Designing a minibinder against the CRISPR protein Csm2

The target was the CRISPR system Cms protein Csm2 from Bacteroidota, a subunit of type III CRISPR complexes. Its site was a helical surface mixing nonpolar and charged side chains, which a 90-residue minibinder met with its second and third helices. All structures and binding outcomes here came from computer prediction, and none was measured in an experiment.

Target sequence: MEDLDKIHPEQLIKAAEDKGKALSKNLKTNQVRNFFSAVLSIKNKVELMGNDFKFNEIETELILLKPKLAYAAGRQTSVRPFKEFVDEALEALIKAKDKKKALENFFSLVESFVAYHKYHGGN

Starting binder: SLSKKDLENIIKFAESLKEAVKKNPNMSDNGAEEFLISAVKKDGKDYTPELAVPMVEVVFDLQDIDPGDAEARIKALDEYLAKYKAELAQ

A model of the two together, with the target as the first chain:
Amino acid sequence: MEDLDKIHPEQLIKAAEDKGKALSKNLKTNQVRNFFSAVLSIKNKVELMGNDFKFNEIETELILLKPKLAYAAGRQTSVRPFKEFVDEALEALIKAKDKKKALENFFSLVESFVAYHKYHGGN
Amino acid sequence: SLSKKDLENIIKFAESLKEAVKKNPNMSDNGAEEFLISAVKKDGKDYTPELAVPMVEVVFDLQDIDPGDAEARIKALDEYLAKYKAELAQ
């Protein structure tokens, strides 16, 4: 996944759909509930900032997403493909020049993943 | 495995978290998360990437314990401290 701030919407949704379908049987979203809660918390903080967006206000929470998934994957190996998917996106986010746009695309990626995971019968 | 510096840092973190639980025996799950965030903001430049997983682990273990059961939370922290102090002594 290249530059997360520049990714075309169709590529973003396709990646989320493909991964959501691929993990629908083996990943239960409760296994990573703390991750989803953290993403929602970050999203809410970004929305509250509005025009006063400051990346440093949520940078620590964003960085902590990786060890949260590492811990979850250590407890249950079924989480590992999801961890790899998200880590690639987080690395692309960190490298992005437009942090706010990259964050918005990251939220869309995660939300679309959840939607397609459930669409394909995932719990 | 964790370095000596990493072990000292996780012990310091867990001891500080234990004191925070004693001061606020009804610390919420969000309160435990904010404690983690604050510690990383304050001291994160001194942390290795390997330290982050044990820090997340102890916070997640507290979040699996009822916030109203501070005694169980302190017991879990004491077990965590004993583990890392024993490893440091090797």

At the start, the binder's helix 2 lay against target Thr60, Glu61 and Leu64 and formed salt bridges with target Lys45 and Lys68. Helix 3 covered target Pro67, Lys68 and Tyr71 and reached target Asn34. A script chose the mutations, all in the binder. Each mutant was built on and compared with the incumbent, the best design up to that point.

The first mutant changed Ala52 to Met in helix 3, where the alanine had rested on target Pro67. Predicted affinity increased, and the mutant became the incumbent. Methionine kept Pro67 and also reached target Ile63, so its longer nonpolar chain probably covered surface that alanine left open. The gain came despite the loss of binder Glu34's salt bridge to target Lys45 and binder Gln63's hydrogen bond to target Asn34.

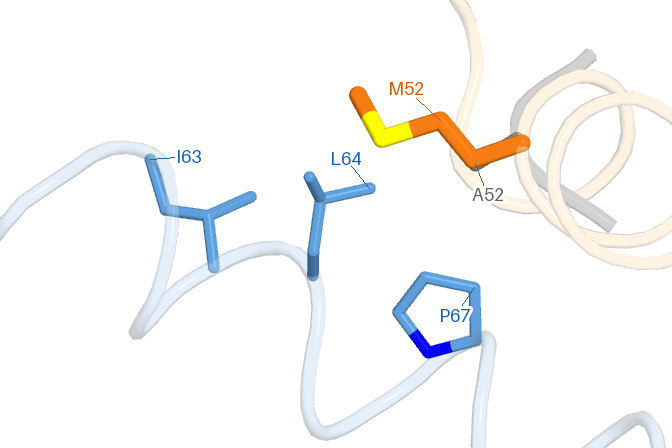
Ala52 to Met near target Ile63, Leu64 and Pro67, with the old side chain gray, the new one orange and target residues blue. The close-ups each come from a single predicted structure, whose polar contacts are dashed; the text follows the consensus of the predictions, so the two can differ.

Next came Leu51 to Ser, at a helix 3 position with no lasting target contact. Predicted binding was essentially unchanged, and the incumbent stayed. Serine also stayed clear of the target, and the return of binder Gln63's hydrogen bond brought no evident benefit.

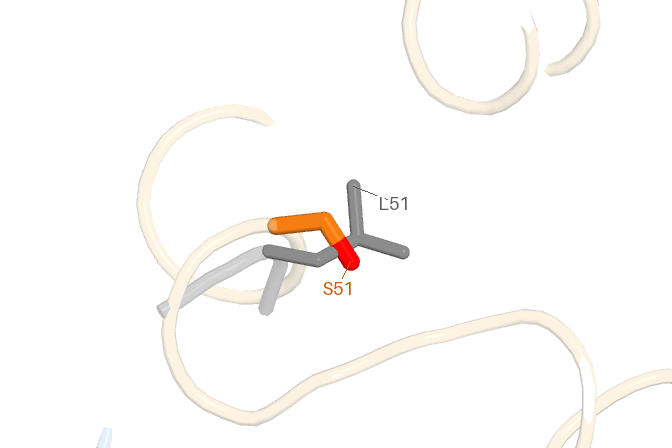
Leu51 to Ser, with no target residue near enough to be shown.

In helix 2, Ile37 to Val shortened a side chain that lay against target Thr60 and Glu61. The prediction hardly moved, so isoleucine was retained. Valine touched the same residues, although binder Met52 slipped off target Ile63. A smaller branched, nonpolar side chain apparently sufficed here.

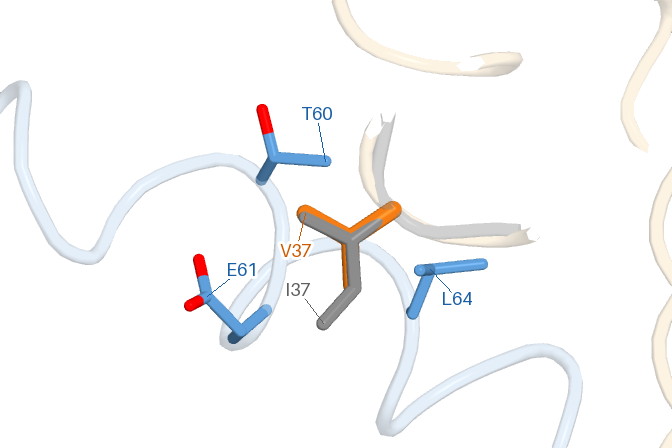
Ile37 to Val beside target Thr60, Glu61 and Leu64.

Phe60 to Ile replaced a helix 3 ring that touched target Asn34, Lys68 and Tyr71. Predicted binding was improved, making this the new incumbent. Isoleucine kept Asn34 and Tyr71 but gave up Lys68, while binder Glu34 regained its salt bridge to target Lys45. The more compact side chain may have let the helices settle better, though the contacts alone did not explain the gain.

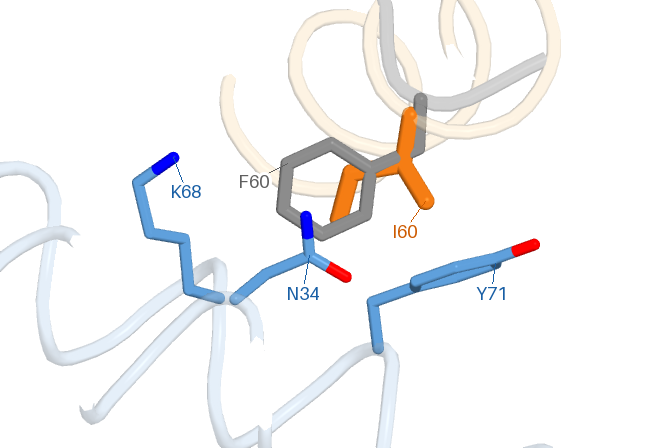
Phe60 to Ile among target Asn34, Lys68 and Tyr71.

Pro49 to Glu altered a helix 3 residue that had no regular contact with the target. Predicted affinity stayed about level, and the mutant was set aside. The glutamate did lie against target Lys66 and Pro67 and form a salt bridge with target Lys83. The cost of drawing charged groups out of water may have offset these contacts.

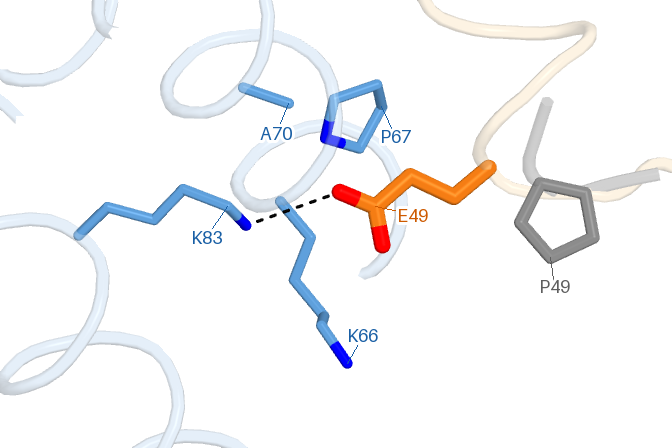
Pro49 to Glu near target Lys66, Pro67, Ala70 and Lys83.

Asp43 to Asn removed a charge from a helix 2 position that did not engage the target. There was no clear predicted gain or loss, and the incumbent stood. Asparagine found no partner either, which suggested that this charge mattered little.

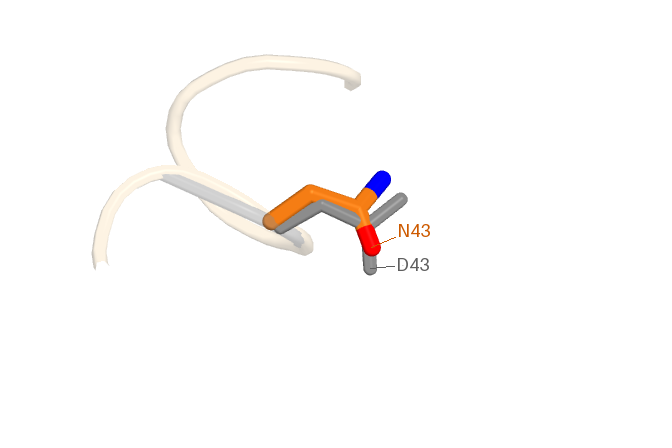
Asp43 to Asn, with no target residue within drawing range.

The following mutant combined Ala39 to Thr in helix 2, Pro49 to Glu, and Glu87 to Leu in helix 4. None of the original residues had a persistent target contact. Together they gave a predicted gain, and all three were carried forward. Glu49 again met target Lys66, Pro67 and Lys83, though it also sat near the like charge of target Asp87. Thr39 and Leu87 stayed off the interface, and binder Val40 lost target Leu64 while binder Asp61 lost a hydrogen bond to target Tyr71. Since Glu49 alone had been neutral, the other mutations may have helped indirectly, but no single one could be credited.

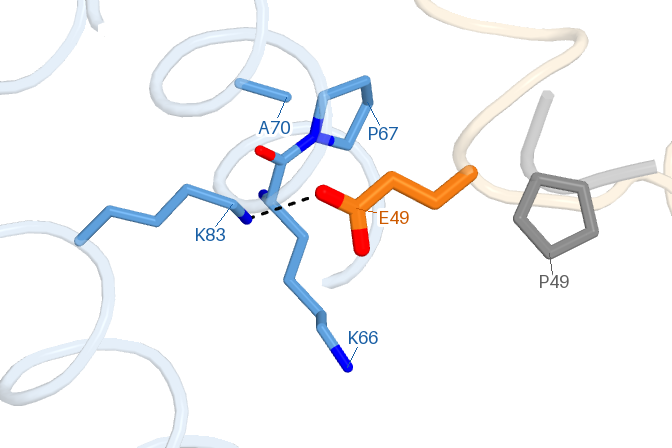
Pro49 to Glu in the triple mutant, with target Lys66, Pro67, Ala70 and Lys83.

Met52 to Leu swapped out the side chain spanning target Ile63 and Pro67. Predicted affinity decreased, so methionine stayed. Leucine held only Pro67, and binder Glu49 lost target Lys66. Contacts gained elsewhere, including a salt bridge from binder Asp64 to target Arg33, did not compensate. Methionine's reach, beyond being nonpolar, seemed to matter.

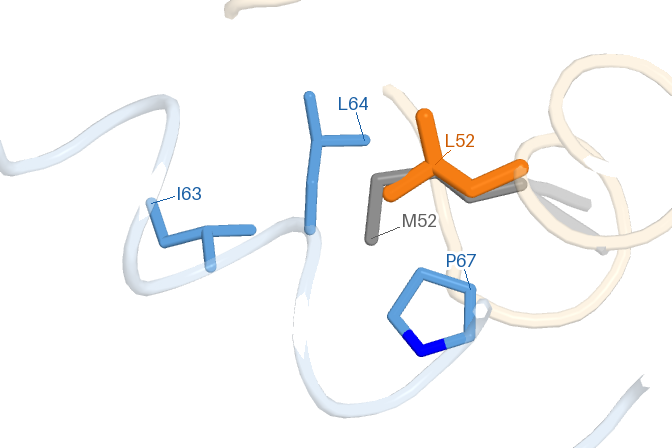
Met52 to Leu beside target Ile63, Leu64 and Pro67.

Ile37 to Asn, Glu49 to Asp and Ile60 to Ser were then made together. Ile37 had rested on target Thr60 and Glu61, Glu49 had bridged to target Lys83, and Ile60 by now touched only target Tyr71. Predicted binding was much weaker, and the mutant was dropped. Asn37 merely grazed the target, Asp49 made no stable contact, and Ser60 still met Tyr71. Poorer nonpolar packing and an acid too short to reach Lys83 were plausible causes, but could not be separated.

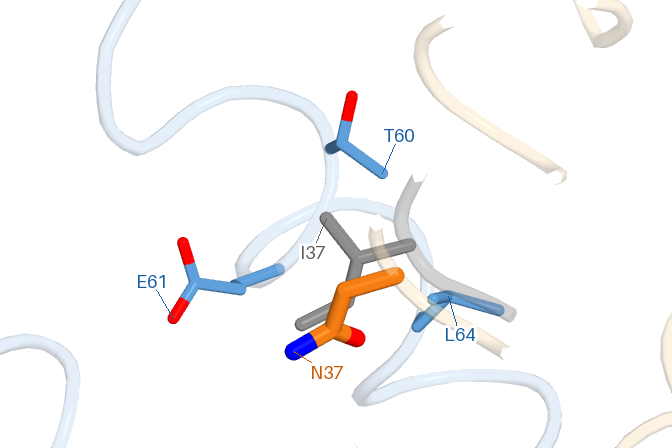
Ile37 to Asn facing target Thr60, Glu61 and Leu64.

Glu49 to Gln neutralized the residue that paired with target Lys83 and lay on target Lys66 and Pro67. This was predicted to diminish binding, and glutamate was kept. Glutamine formed no salt bridge and only brushed Lys66 and Pro67, although binder Asp61, Gln63 and Asp64 picked up polar contacts. As the two side chains are similar in size, the negative charge was probably what held this position against the target.

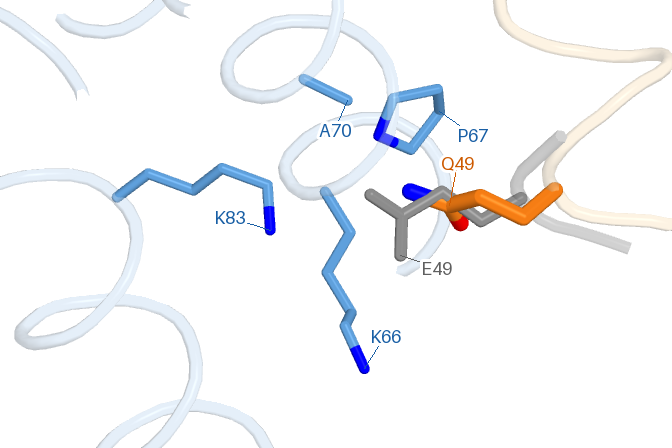
Glu49 to Gln near target Lys66, Pro67, Ala70 and Lys83.

Another mutant carried Ile37 to Val, Val40 to Glu and Val53 to Leu. Ile37 had contacted target Thr60 and Glu61, Val40 target Thr60, and Val53 target Pro67 and Tyr71. The result was a large predicted loss, leaving the incumbent in place. Each new residue kept those partners, and Glu40 added a hydrogen bond to Thr60, but binder Glu49 lost target Pro67 and Lys83. Val37 had been tolerated in an earlier design, so the charge at 40 or the bulk at 53 more likely disturbed the fit.

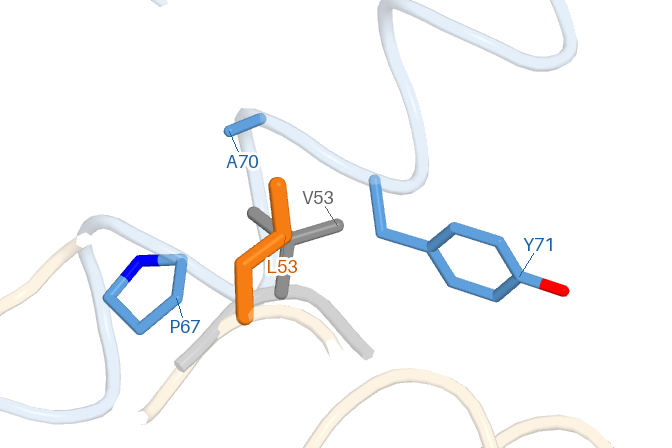
Val53 to Leu against target Pro67, Ala70 and Tyr71.

Glu49 to Tyr put an aromatic ring in place of the acid that contacted target Lys66, Pro67 and Lys83. Predicted affinity decreased sharply, and the mutation was discarded. Tyrosine lay on Lys66 and Pro67 without the salt bridge, and binder Val53 lost target Tyr71. Binder Lys41 gained a salt bridge to target Glu61, suggesting that the ring shifted the binder as well as removing a useful charge.

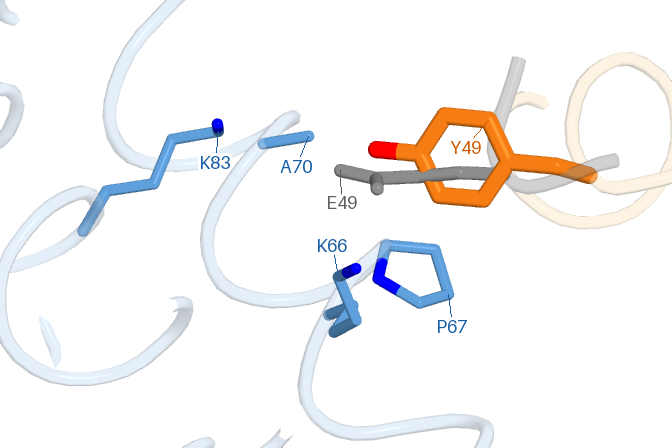
Glu49 to Tyr beside target Lys66, Pro67, Ala70 and Lys83.

Glu33 to Lys in helix 2 was combined with Met52 to Ala and Ile60 to Met. Glu33 had paired with target Lys68, Met52 had covered target Ile63 and Pro67, and Ile60 had touched target Tyr71. Predicted binding was greatly reduced, so none was adopted. Lys33 had no partner, Ala52 lost Ile63, and Met60 touched Tyr71 and target Asn34. Alanine had already fared worse than methionine at 52, and reversing the charge opposite Lys68 probably added to the loss.

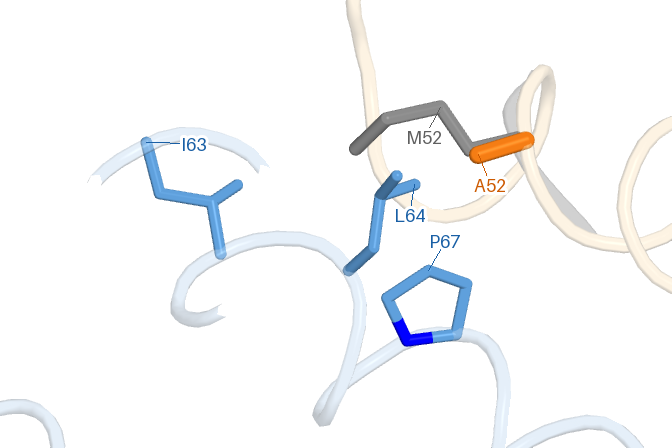
Met52 to Ala near target Ile63, Leu64 and Pro67.

Asp61 to Val changed a helix 3 residue that only skimmed target Tyr71. Predicted binding remained much the same, and the incumbent was kept. Valine made no sustained contact, consistent with a marginal role for this position.

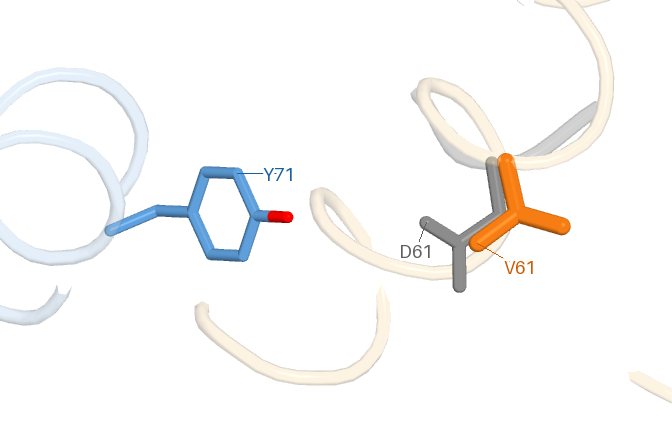
Asp61 to Val near target Tyr71.

Glu49 to Ile, Met52 to Leu and Ile60 to Leu together altered the residues that met target Lys83, Ile63 and Tyr71, respectively. Predicted binding was weaker, and the mutant was not kept. Ile49 and Leu52 touched only target Pro67, while Leu60 met target Asn34 and Tyr71. The loss fitted the single mutants at 49 and 52, leaving Leu60's own effect unknown.

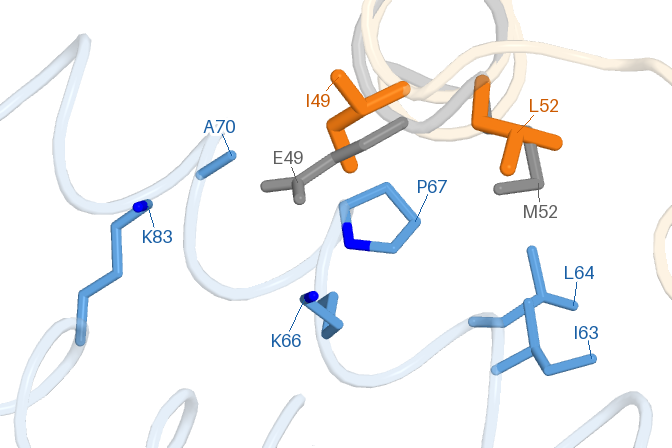
Glu49 to Ile and Met52 to Leu, with target Ile63, Leu64, Lys66, Pro67, Ala70 and Lys83.

Glu33 to Tyr, Glu49 to Leu and Glu57 to Tyr replaced acids that had bridged to target Lys68, bridged to target Lys83 and rested on target Tyr71, respectively. Predicted affinity fell steeply, and the incumbent remained. The mutant could not be placed reliably on the target, so its contacts were unknown. Removing the partners of those lysines was a plausible cause.

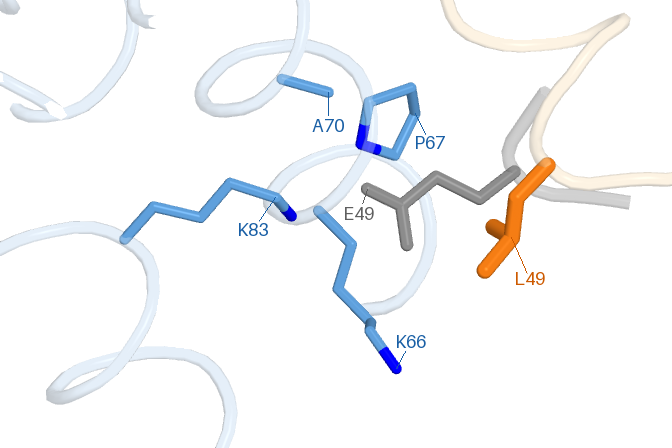
Glu49 to Leu laid onto the incumbent's pose, with target Lys66, Pro67, Ala70 and Lys83.

The best design overall was thus the incumbent carrying Ala39 to Thr, Pro49 to Glu, Ala52 to Met, Phe60 to Ile and Glu87 to Leu. Its predicted binding was far stronger than the starting binder's, and its interface was modelled with confidence.

Final binder: SLSKKDLENIIKFAESLKEAVKKNPNMSDNGAEEFLISTVKKDGKDYTEELMVPMVEVVIDLQDIDPGDAEARIKALDEYLAKYKALLAQ

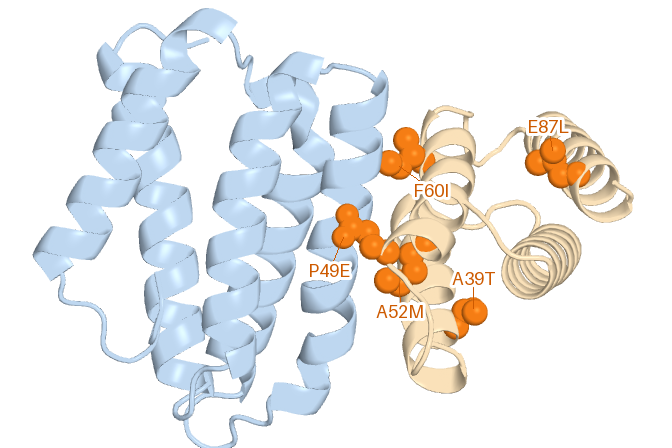
The final complex, with the target pale blue, the binder pale orange and side chains that differ from the start as orange spheres.

Against this target, the predictions favored a nonpolar contact surface flanked by acids. On helix 2, binder Leu36, Ile37, Val40 and Lys41 covered the patch formed by target Thr60, Glu61 and Leu64, with valine tolerated at 37. On helix 3, binder Val53, Val56 and Glu57 covered target Pro67, Lys68 and Tyr71. Binder position 52 did best with methionine, long enough to reach target Ile63, and position 60 did better with isoleucine than phenylalanine beside target Tyr71. In the final design, glutamate at binder position 49 was favored opposite target Lys83. Glu33 opposite target Lys68 also looked worth keeping, though it was never mutated alone.

The predictions argued against shortening Met52 or neutralizing Glu49. Less certainly, since these came only in combinations, they disfavored polar residues at binder positions 37, 40 and 60, added bulk at 53 and a positive charge at 33. Single mutations at 43, 51 and 61, at or beyond the edge of the interface, made little predicted difference.